Student: How can a binder cover exposed greasy side chains while satisfying the charges beside them? This site on a PocR domain-containing protein from Desulfobacterales mixes phenylalanines with aspartates and lysines.

The target is MELLDLCPLETWKSLEDEIRSRSGLNAGAFSIEGIRLIPPAVWPNRLCPQIKANPKGQSFICATAHMNIANMAQATGKPAIEECDAGMLKMAVPIFVHEEFVGTVSGCGRLLEDGEVDTFLVGKITGMEEATLEELASDVPSLSMQDARTACRFIEEQVAQIVKAYQGPPP

The starting 63-residue minibinder is NEIKRAILKVLYFQQSEVREIRHREYRELKHDPNGTEEQIIAAFDAYMEAKRILEDIGEELMN

Co-folded model of the target and the binder:
């Protein structure tokens, strides 16, 4: 089953926009392969676009973090809130239809209040200069754990509504 | 087969614990005022190896 079998693209786009409006997170729906349904138009910070533009950053920071948290969410059947290796929050809400895992709705790109960007790790992986990384990291916005949990609950409720509205059988 | 998948799930969760231990050791050493650069790099390498192994097991589970 594919994400567009559950609901039209407009529904996923509206959900993405609402999550961003409420939480400031870089949010979207992802397939079981970790492929984002709608490319991001707005980034919460200047650092993440630079990491994703670097092939090693995309592979060893962003894609790895996504697959790890998606596997956790799939295995537990519950939302997961973790940090990516660059130190930013990542959350994933699993999507199940008739007990089949279809993908996740995920959000990232902000620091938890007591979090920090790991400029050492990012530098080692991407080869970016430390001074450049410190400058890019300096304005990554923060989010409280309470607000992170609130955003996560909102996503979970919206996913449940999308699944409940689906009237078809599994493919 | 089902036996192979069951074994891989056990290995995945065991390796997930190793990853968490290596991550904690890396972070503690990085913030340790007595931590040397050599120690931090060694802990970083150990953490990255643990992550790579976990990713390999996870990819095998997806197949």
């Amino acid at each position: 089953m594919e994400l567009l079998d559950l609901c039209p693209l407009e529904t996923w786009k509206s959900l993405e926009d609402e999550i961003r409006s409420r939480s400031g997170l870089n949010a979207g729906a992802f397939s079981i392969e970790g492929i984002r349904l709608i490319p991001p138009a707005v980034w919460p910070n200047r650092l993440c676009p630079q990491i994703k533009a670097n092939p090693k950053g995309q592979s060893f920071i962003c894609a790895t973090a996504h697959m790890n948290i998606a596997n956790m969410a799939q295995a537990t059947g519950k939302p997961a809130i973790e940090e990516c290796d660059a130190g930013m929050l990542k959350m994933a809400v699993p999507i199940f239809v008739h007990e089949e895992f279809v993908g996740t709705v995920s959000g990232c790109g902000r620091l938890l209040e007591d979090g920090e960007v790991d400029t050492f790790l990012v530098g080692k992986i991407t080869g970016m200069e430390e001074a450049t990384l410190e400058e890019l990291a300096s304005d990554v916005p923060s989010l409280s754990m309470q607000d992170a949990r609130t955003a996560c609950r909102f996503i979970e409720e919206q996913v449940a509504q999308i699944v409940k509205a689906y009237q078809g059988p599994p493919p | 087969n089902e036996i192979k998948r069951a074994i891989l799930k056990v290995l995945y969760f065991q390796q997930s614990e190793v990853r968490e231990i290596r991550h904690r050791e890396y972070r503690e050493l990085k913030h340790d005022p007595n931590g040397t650069e050599e120690q931090i790099i060694a802990a970083f390498d150990a953490y990255m190896e643990a992550k790579r192994i976990l990713e390999d097991i996870g990819e095998e589970l997806m197949n």

Tutor: Burying nonpolar surface generally pays, but polar groups stripped of water need new partners. Every structure and outcome here is computed, with no laboratory measurement behind it.

Student: Is the binder mutant with p.Tyr26Glu and p.Tyr47Phe expected to keep, gain or lose binding?

Tutor: Likely to lose it. Tyr26, in helix 1, hydrogen-bonds to target Asp118 and lies against target Phe120. Tyr47, in helix 2, hydrogen-bonds to target Asp85. Both hydroxyls go, but the mutant cannot be placed reliably, and neither substitution can be blamed alone.

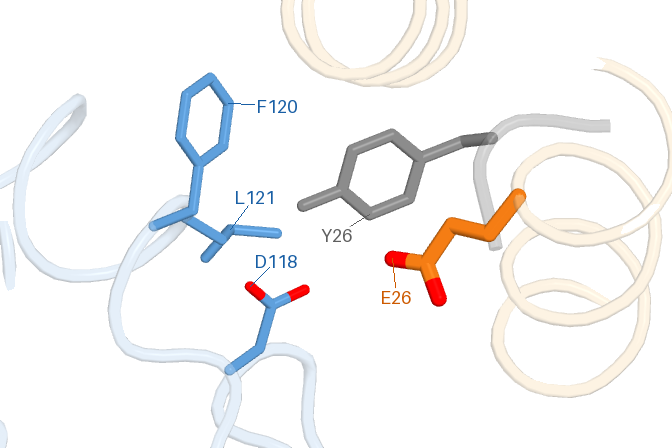
Binder p.Tyr26Glu is overlaid on the earlier pose, with the old side chain gray, the new orange, and target Asp118, Phe120 and Leu121 blue. Throughout, dashed lines are the polar contacts of just the one model drawn; the text follows the consensus of the predictions, so the two can differ.

Student: Give me a call on p.Tyr26Arg: keep, cut, or indifferent?

Tutor: Cut; predicted binding worsens. Arginine could in principle pair with target Asp118, yet no dependable arrangement emerges. Charge apparently cannot replace tyrosine's ring and hydroxyl.

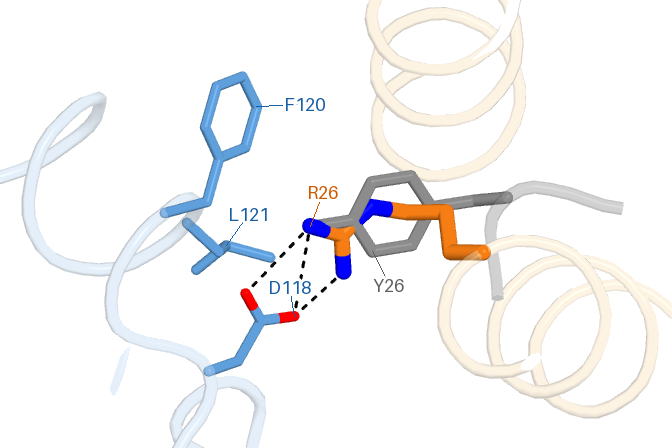
Binder p.Tyr26Arg is shown with target Asp118, Phe120 and Leu121.

Student: Would I regret ordering p.Tyr26Asp with p.Ile41Val?

Tutor: Probably; modelled binding gets worse. Ile41, in helix 2, only grazes target Phe120 and Lys124, and the mutant's placement is uncertain. I suspect the loss of Tyr26, which all these mutants share.

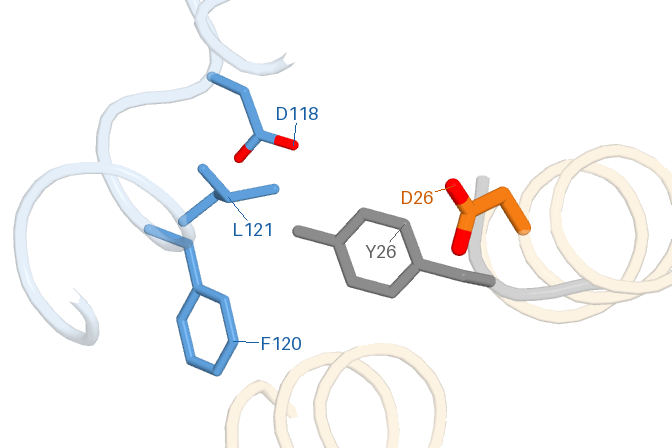
Binder p.Tyr26Asp is overlaid on the earlier pose beside target Asp118, Phe120 and Leu121.

Student: Would p.Met48Trp bind any differently from the starting design?

Tutor: Essentially no differently, by prediction. Met48, in helix 2, rests on target Ile125. Tryptophan also reaches target Phe60, but binder Lys30 loses its salt bridge to target Glu116. Methionine stays.

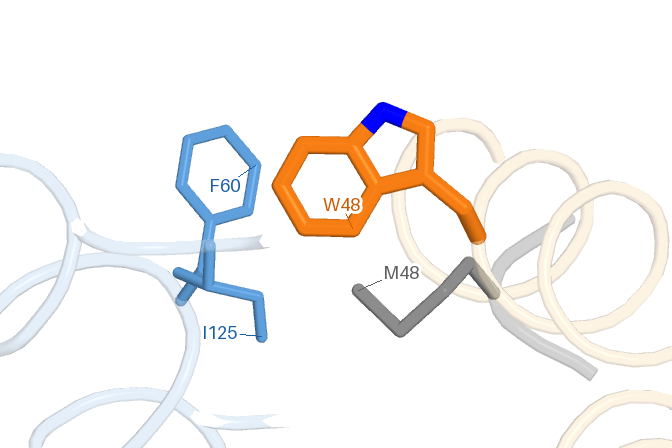
Binder p.Met48Trp is shown with target Phe60 and Ile125.

Student: Should p.Val10Ala with p.Glu20Arg keep, gain or lose binding?

Tutor: Likely to keep it, and neither is adopted. Both sit at the interface's margin or beyond it, in helix 1. Position 20 has no steady partner as glutamate and merely brushes target Met72 and Glu82 as arginine, while position 10 has none either way.

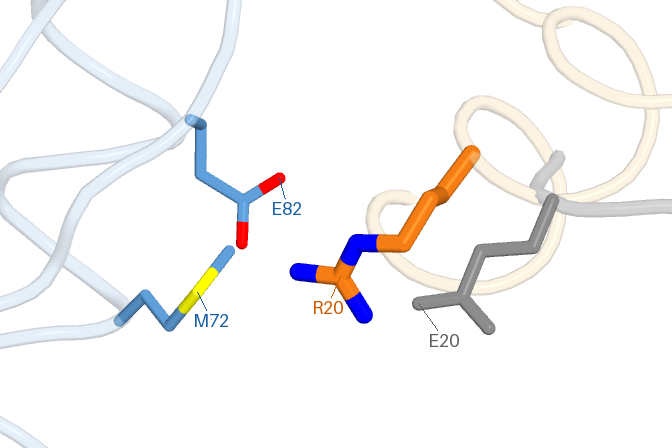
Binder p.Glu20Arg is shown with target Met72 and Glu82.

Student: What is your call on p.Arg27Asn with p.His31Arg?

Tutor: Indifferent; computed binding is flat. In helix 1, position 27 trades a faint touch on target Glu83 for one on Asp118. Target Glu116 loses both the hydrogen bond from binder His31 and the salt bridge from binder Lys30, suggesting those links are dispensable.

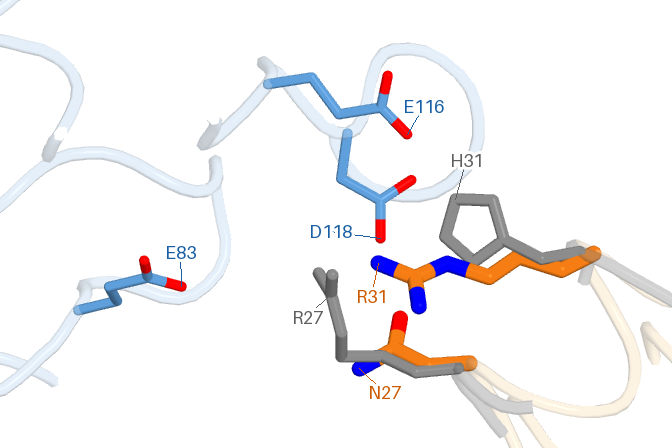
Binder p.Arg27Asn and p.His31Arg are shown with target Glu83, Glu116 and Asp118.

Student: Is p.Ile41Glu something I'd regret?

Tutor: Not really; expected binding is unchanged. Glutamate turns a glancing contact into a salt bridge with target Lys124, while binder Met48 leaves target Ile125. These changes may offset each other.

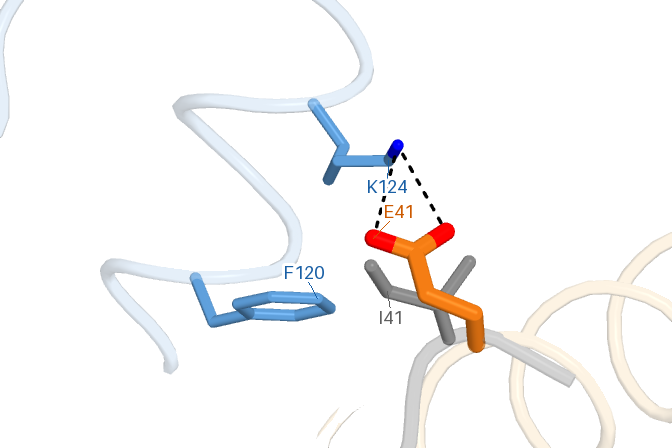
Binder p.Ile41Glu is shown with target Phe120 and Lys124.

Student: Would p.Tyr47Phe with p.Lys51Tyr alter binding?

Tutor: Not appreciably in the prediction, so the starting design stands. These helix 2 positions give up a hydrogen bond and a salt bridge to target Asp85. Perhaps in compensation, Tyr51 lies against target Phe60 and Thr64, hydrogen-bonding to that threonine and the backbone of target Ser59 and Phe60.

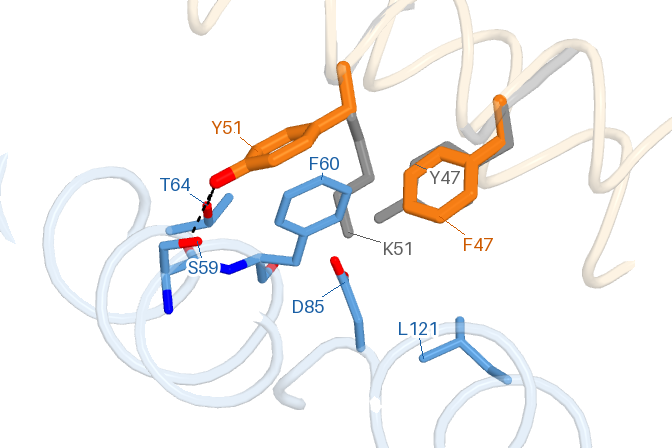
Binder p.Tyr47Phe and p.Lys51Tyr are shown with target Ser59, Phe60, Thr64, Asp85 and Leu121, the old binder overlaid on the new pose.

Student: What should happen to binding with p.Tyr12Trp and p.Lys51Trp?

Tutor: It is likely to rise, making this the best design so far. Tyr12, in helix 1, hardly reaches target Asn68 and Asn71, whereas Trp12 settles on target Thr64 and Met67. Trp51 exchanges lysine's bridge to target Asp85 for contact with target Phe60. The large rings plausibly bury more nonpolar surface, though their contributions are not separated here.

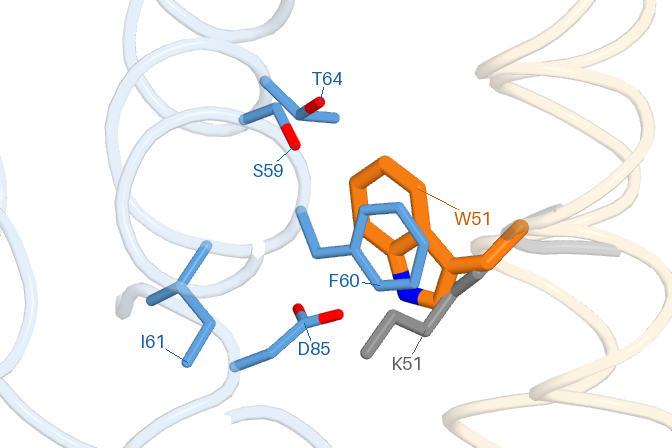
Binder p.Lys51Trp is shown with target Ser59, Phe60, Ile61, Thr64 and Asp85, the old binder overlaid on the new pose.

Student: On that background, keep or cut p.Met48Tyr?

Tutor: Keep; predicted binding improves. Both side chains touch target Phe60 and Ile125, while binder Lys30 and Ile40 gain contact with target Phe120. Tyrosine may simply fit better. Aromatic character alone seems insufficient, since tryptophan is neutral in the starting design.

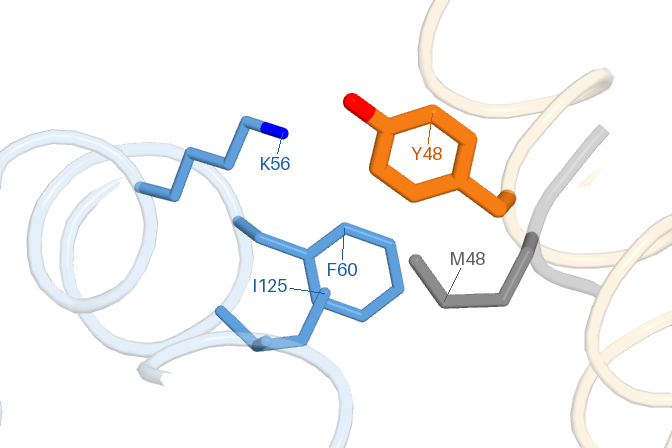
Binder p.Met48Tyr is shown with target Lys56, Phe60 and Ile125.

Student: Would I be sorry to order p.Phe13Val?

Tutor: Not really; modelled binding holds level. Valine drops this helix 1 position's contact with target Asn71, which apparently contributes little. Phe13 stays.

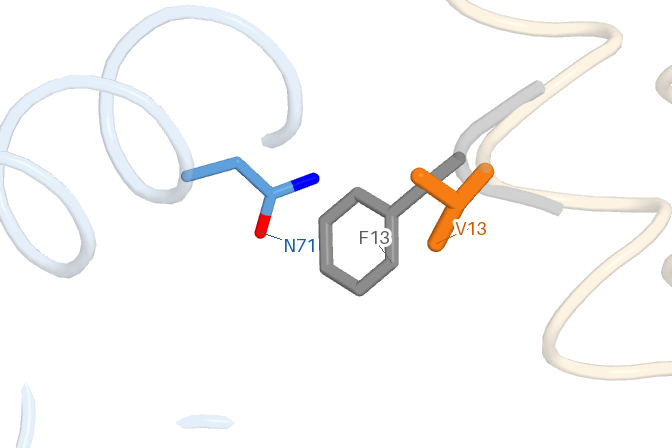
Binder p.Phe13Val is shown with target Asn71.

Student: Would p.Ile41Asp with p.Arg52Glu bind differently from the best design so far?

Tutor: Yes, more strongly by prediction, and both carry forward. Where isoleucine skims target Phe120, Asp41 forms a salt bridge with target Lys124. Position 52, also in helix 2, has no steady partner before or after. The bridge is a tempting explanation, but Glu41 makes one without benefit, and p.Arg52Glu may contribute.

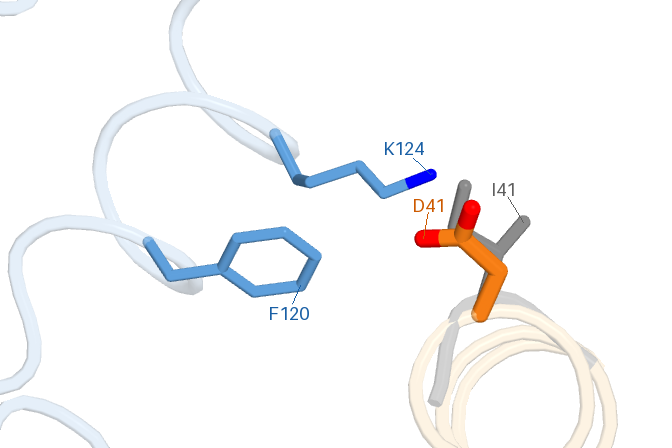
Binder p.Ile41Asp is shown with target Phe120 and Lys124.

Student: Is the reversion p.Trp51Lys expected to keep, gain or lose binding?

Tutor: Likely to lose it, so Trp51 stays. Lysine still touches target Phe60 and hydrogen-bonds to target Thr64, but lacks tryptophan's packing against target Ser59. Binder Tyr47 also leaves Phe60, and binder Tyr48 loses a hydrogen bond to target Lys56. Thinner coverage of this patch may be the cost.

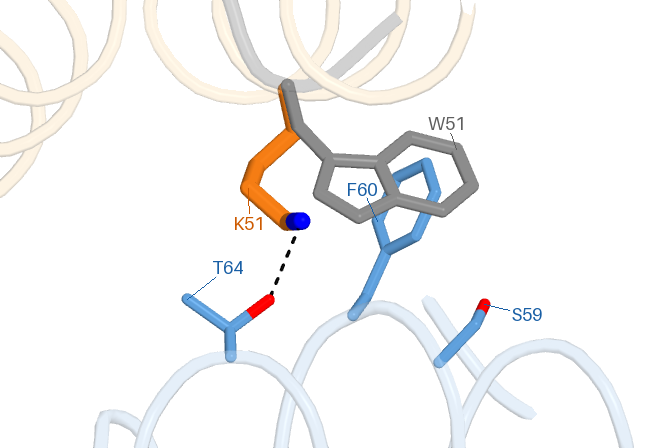
Binder p.Trp51Lys is shown with target Ser59, Phe60 and Thr64.

Student: Keep, cut, or indifferent on p.Arg19Glu with p.Asp32Ser?

Tutor: Indifferent; computed binding is flat, and neither is retained. Arg19, in helix 1, pairs with target Asp85, touches target Thr64 and hydrogen-bonds to the target's Phe60 backbone. Glu19 does none of this, though a new hydrogen bond from binder His23 to Asp85 may compensate. Loop position 32 has no lasting contact either way.

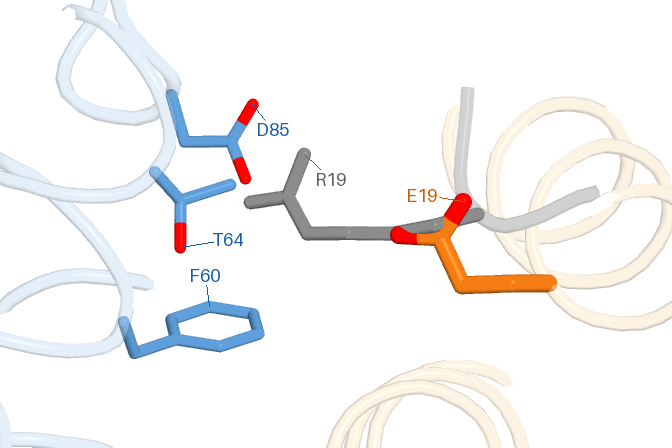
Binder p.Arg19Glu is shown with target Phe60, Thr64 and Asp85.

Student: Would I regret p.Trp51Lys together with p.Glu55Val?

Tutor: No, predicted binding improves, and both are adopted. Glu55, in helix 2, has no steady partner, whereas Val55 covers target Ser59 and Phe60. Lys51 bridges to target Asp85 and hydrogen-bonds to target Thr64 and the Phe60 backbone. Since the reversion alone does worse, valine makes the difference, perhaps by taking over tryptophan's packing while lysine supplies polar contacts.

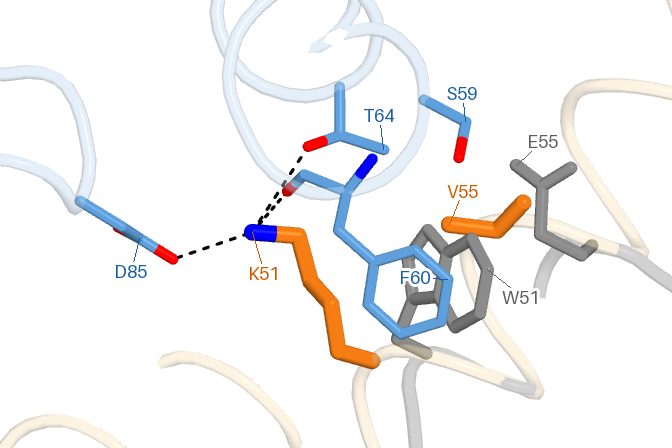
Binder p.Trp51Lys and p.Glu55Val are shown with target Ser59, Phe60, Thr64 and Asp85.

Student: Would p.Glu20Lys make any difference to binding?

Tutor: Essentially none is expected, so Glu20 remains. Glutamate has no stable contact here and lysine only grazes target Asn68, which fits the earlier tolerance of arginine.

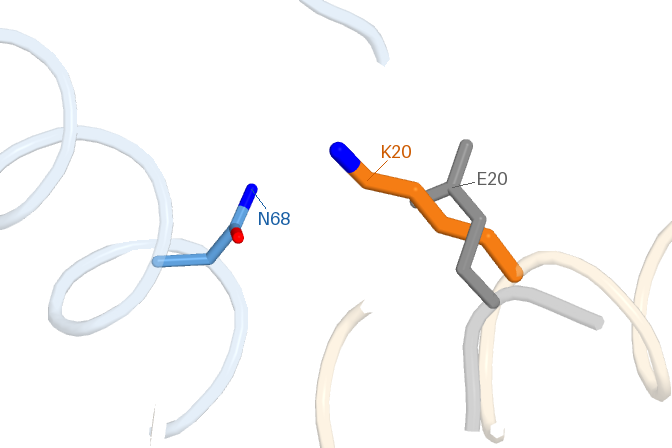
Binder p.Glu20Lys is shown with target Asn68.

Student: Should p.Arg19Glu alone now keep, gain or lose binding?

Tutor: Likely to gain, and it is kept. The contacts do not explain this well: a salt bridge to target Asp85 becomes a close approach of like charges. Elsewhere, binder Trp12 gains a hydrogen bond to target Asn68 and binder Leu54 meets target Thr64, while binder Asp41 loses its bridge. Given the earlier flat result alongside p.Asp32Ser, the benefit may depend on background.

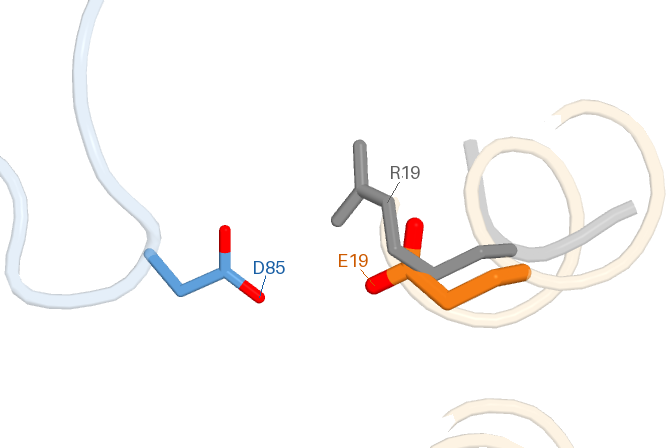
Binder p.Arg19Glu is shown with target Asp85.

Student: Which design is best overall?

Tutor: That latest mutant, whose sequence is NEIKRAILKVLWFQQSEVEEIRHREYRELKHDPNGTEEQIDAAFDAYYEAKEILVDIGEELMN

It carries p.Tyr12Trp, p.Arg19Glu, p.Ile41Asp, p.Met48Tyr, p.Arg52Glu and p.Glu55Val, with lysine restored at 51. Its predicted binding is far better than the starting design's, and its interface is modelled with confidence.

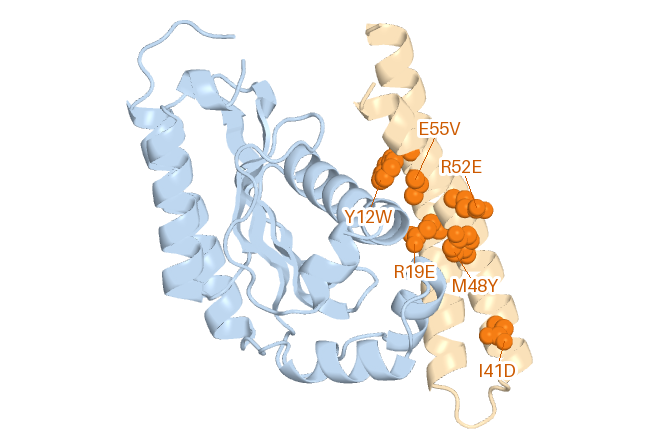
The final complex shows the target pale blue and the binder pale orange, with side chains that differ from the start as orange spheres.

Student: So what does this target want from a binder?

Tutor: The predictions favor covering its nonpolar patches with side chains that often satisfy a neighboring polar group too. Around target Phe120 and Leu121, that means binder Ile40, Phe44 and especially Tyr26, which hydrogen-bonds to target Asp118. Around target Phe60, they favor tyrosine at 48, with tryptophan at 51 or, better, lysine there supported by valine at 55. Binder Trp12 covers target Thr64 and Met67, although its benefit is never isolated, and binder Tyr47 and Lys51 give target Asp85 polar partners.

Acidic residues at binder positions 19, 41 and 52 accompany predicted gains, for unclear reasons, while positions 10, 13 and 20 seem to offer little. Avoid replacing Tyr26 with a charged residue, removing Trp51 without supplying nearby nonpolar packing, or assuming that another salt bridge must help.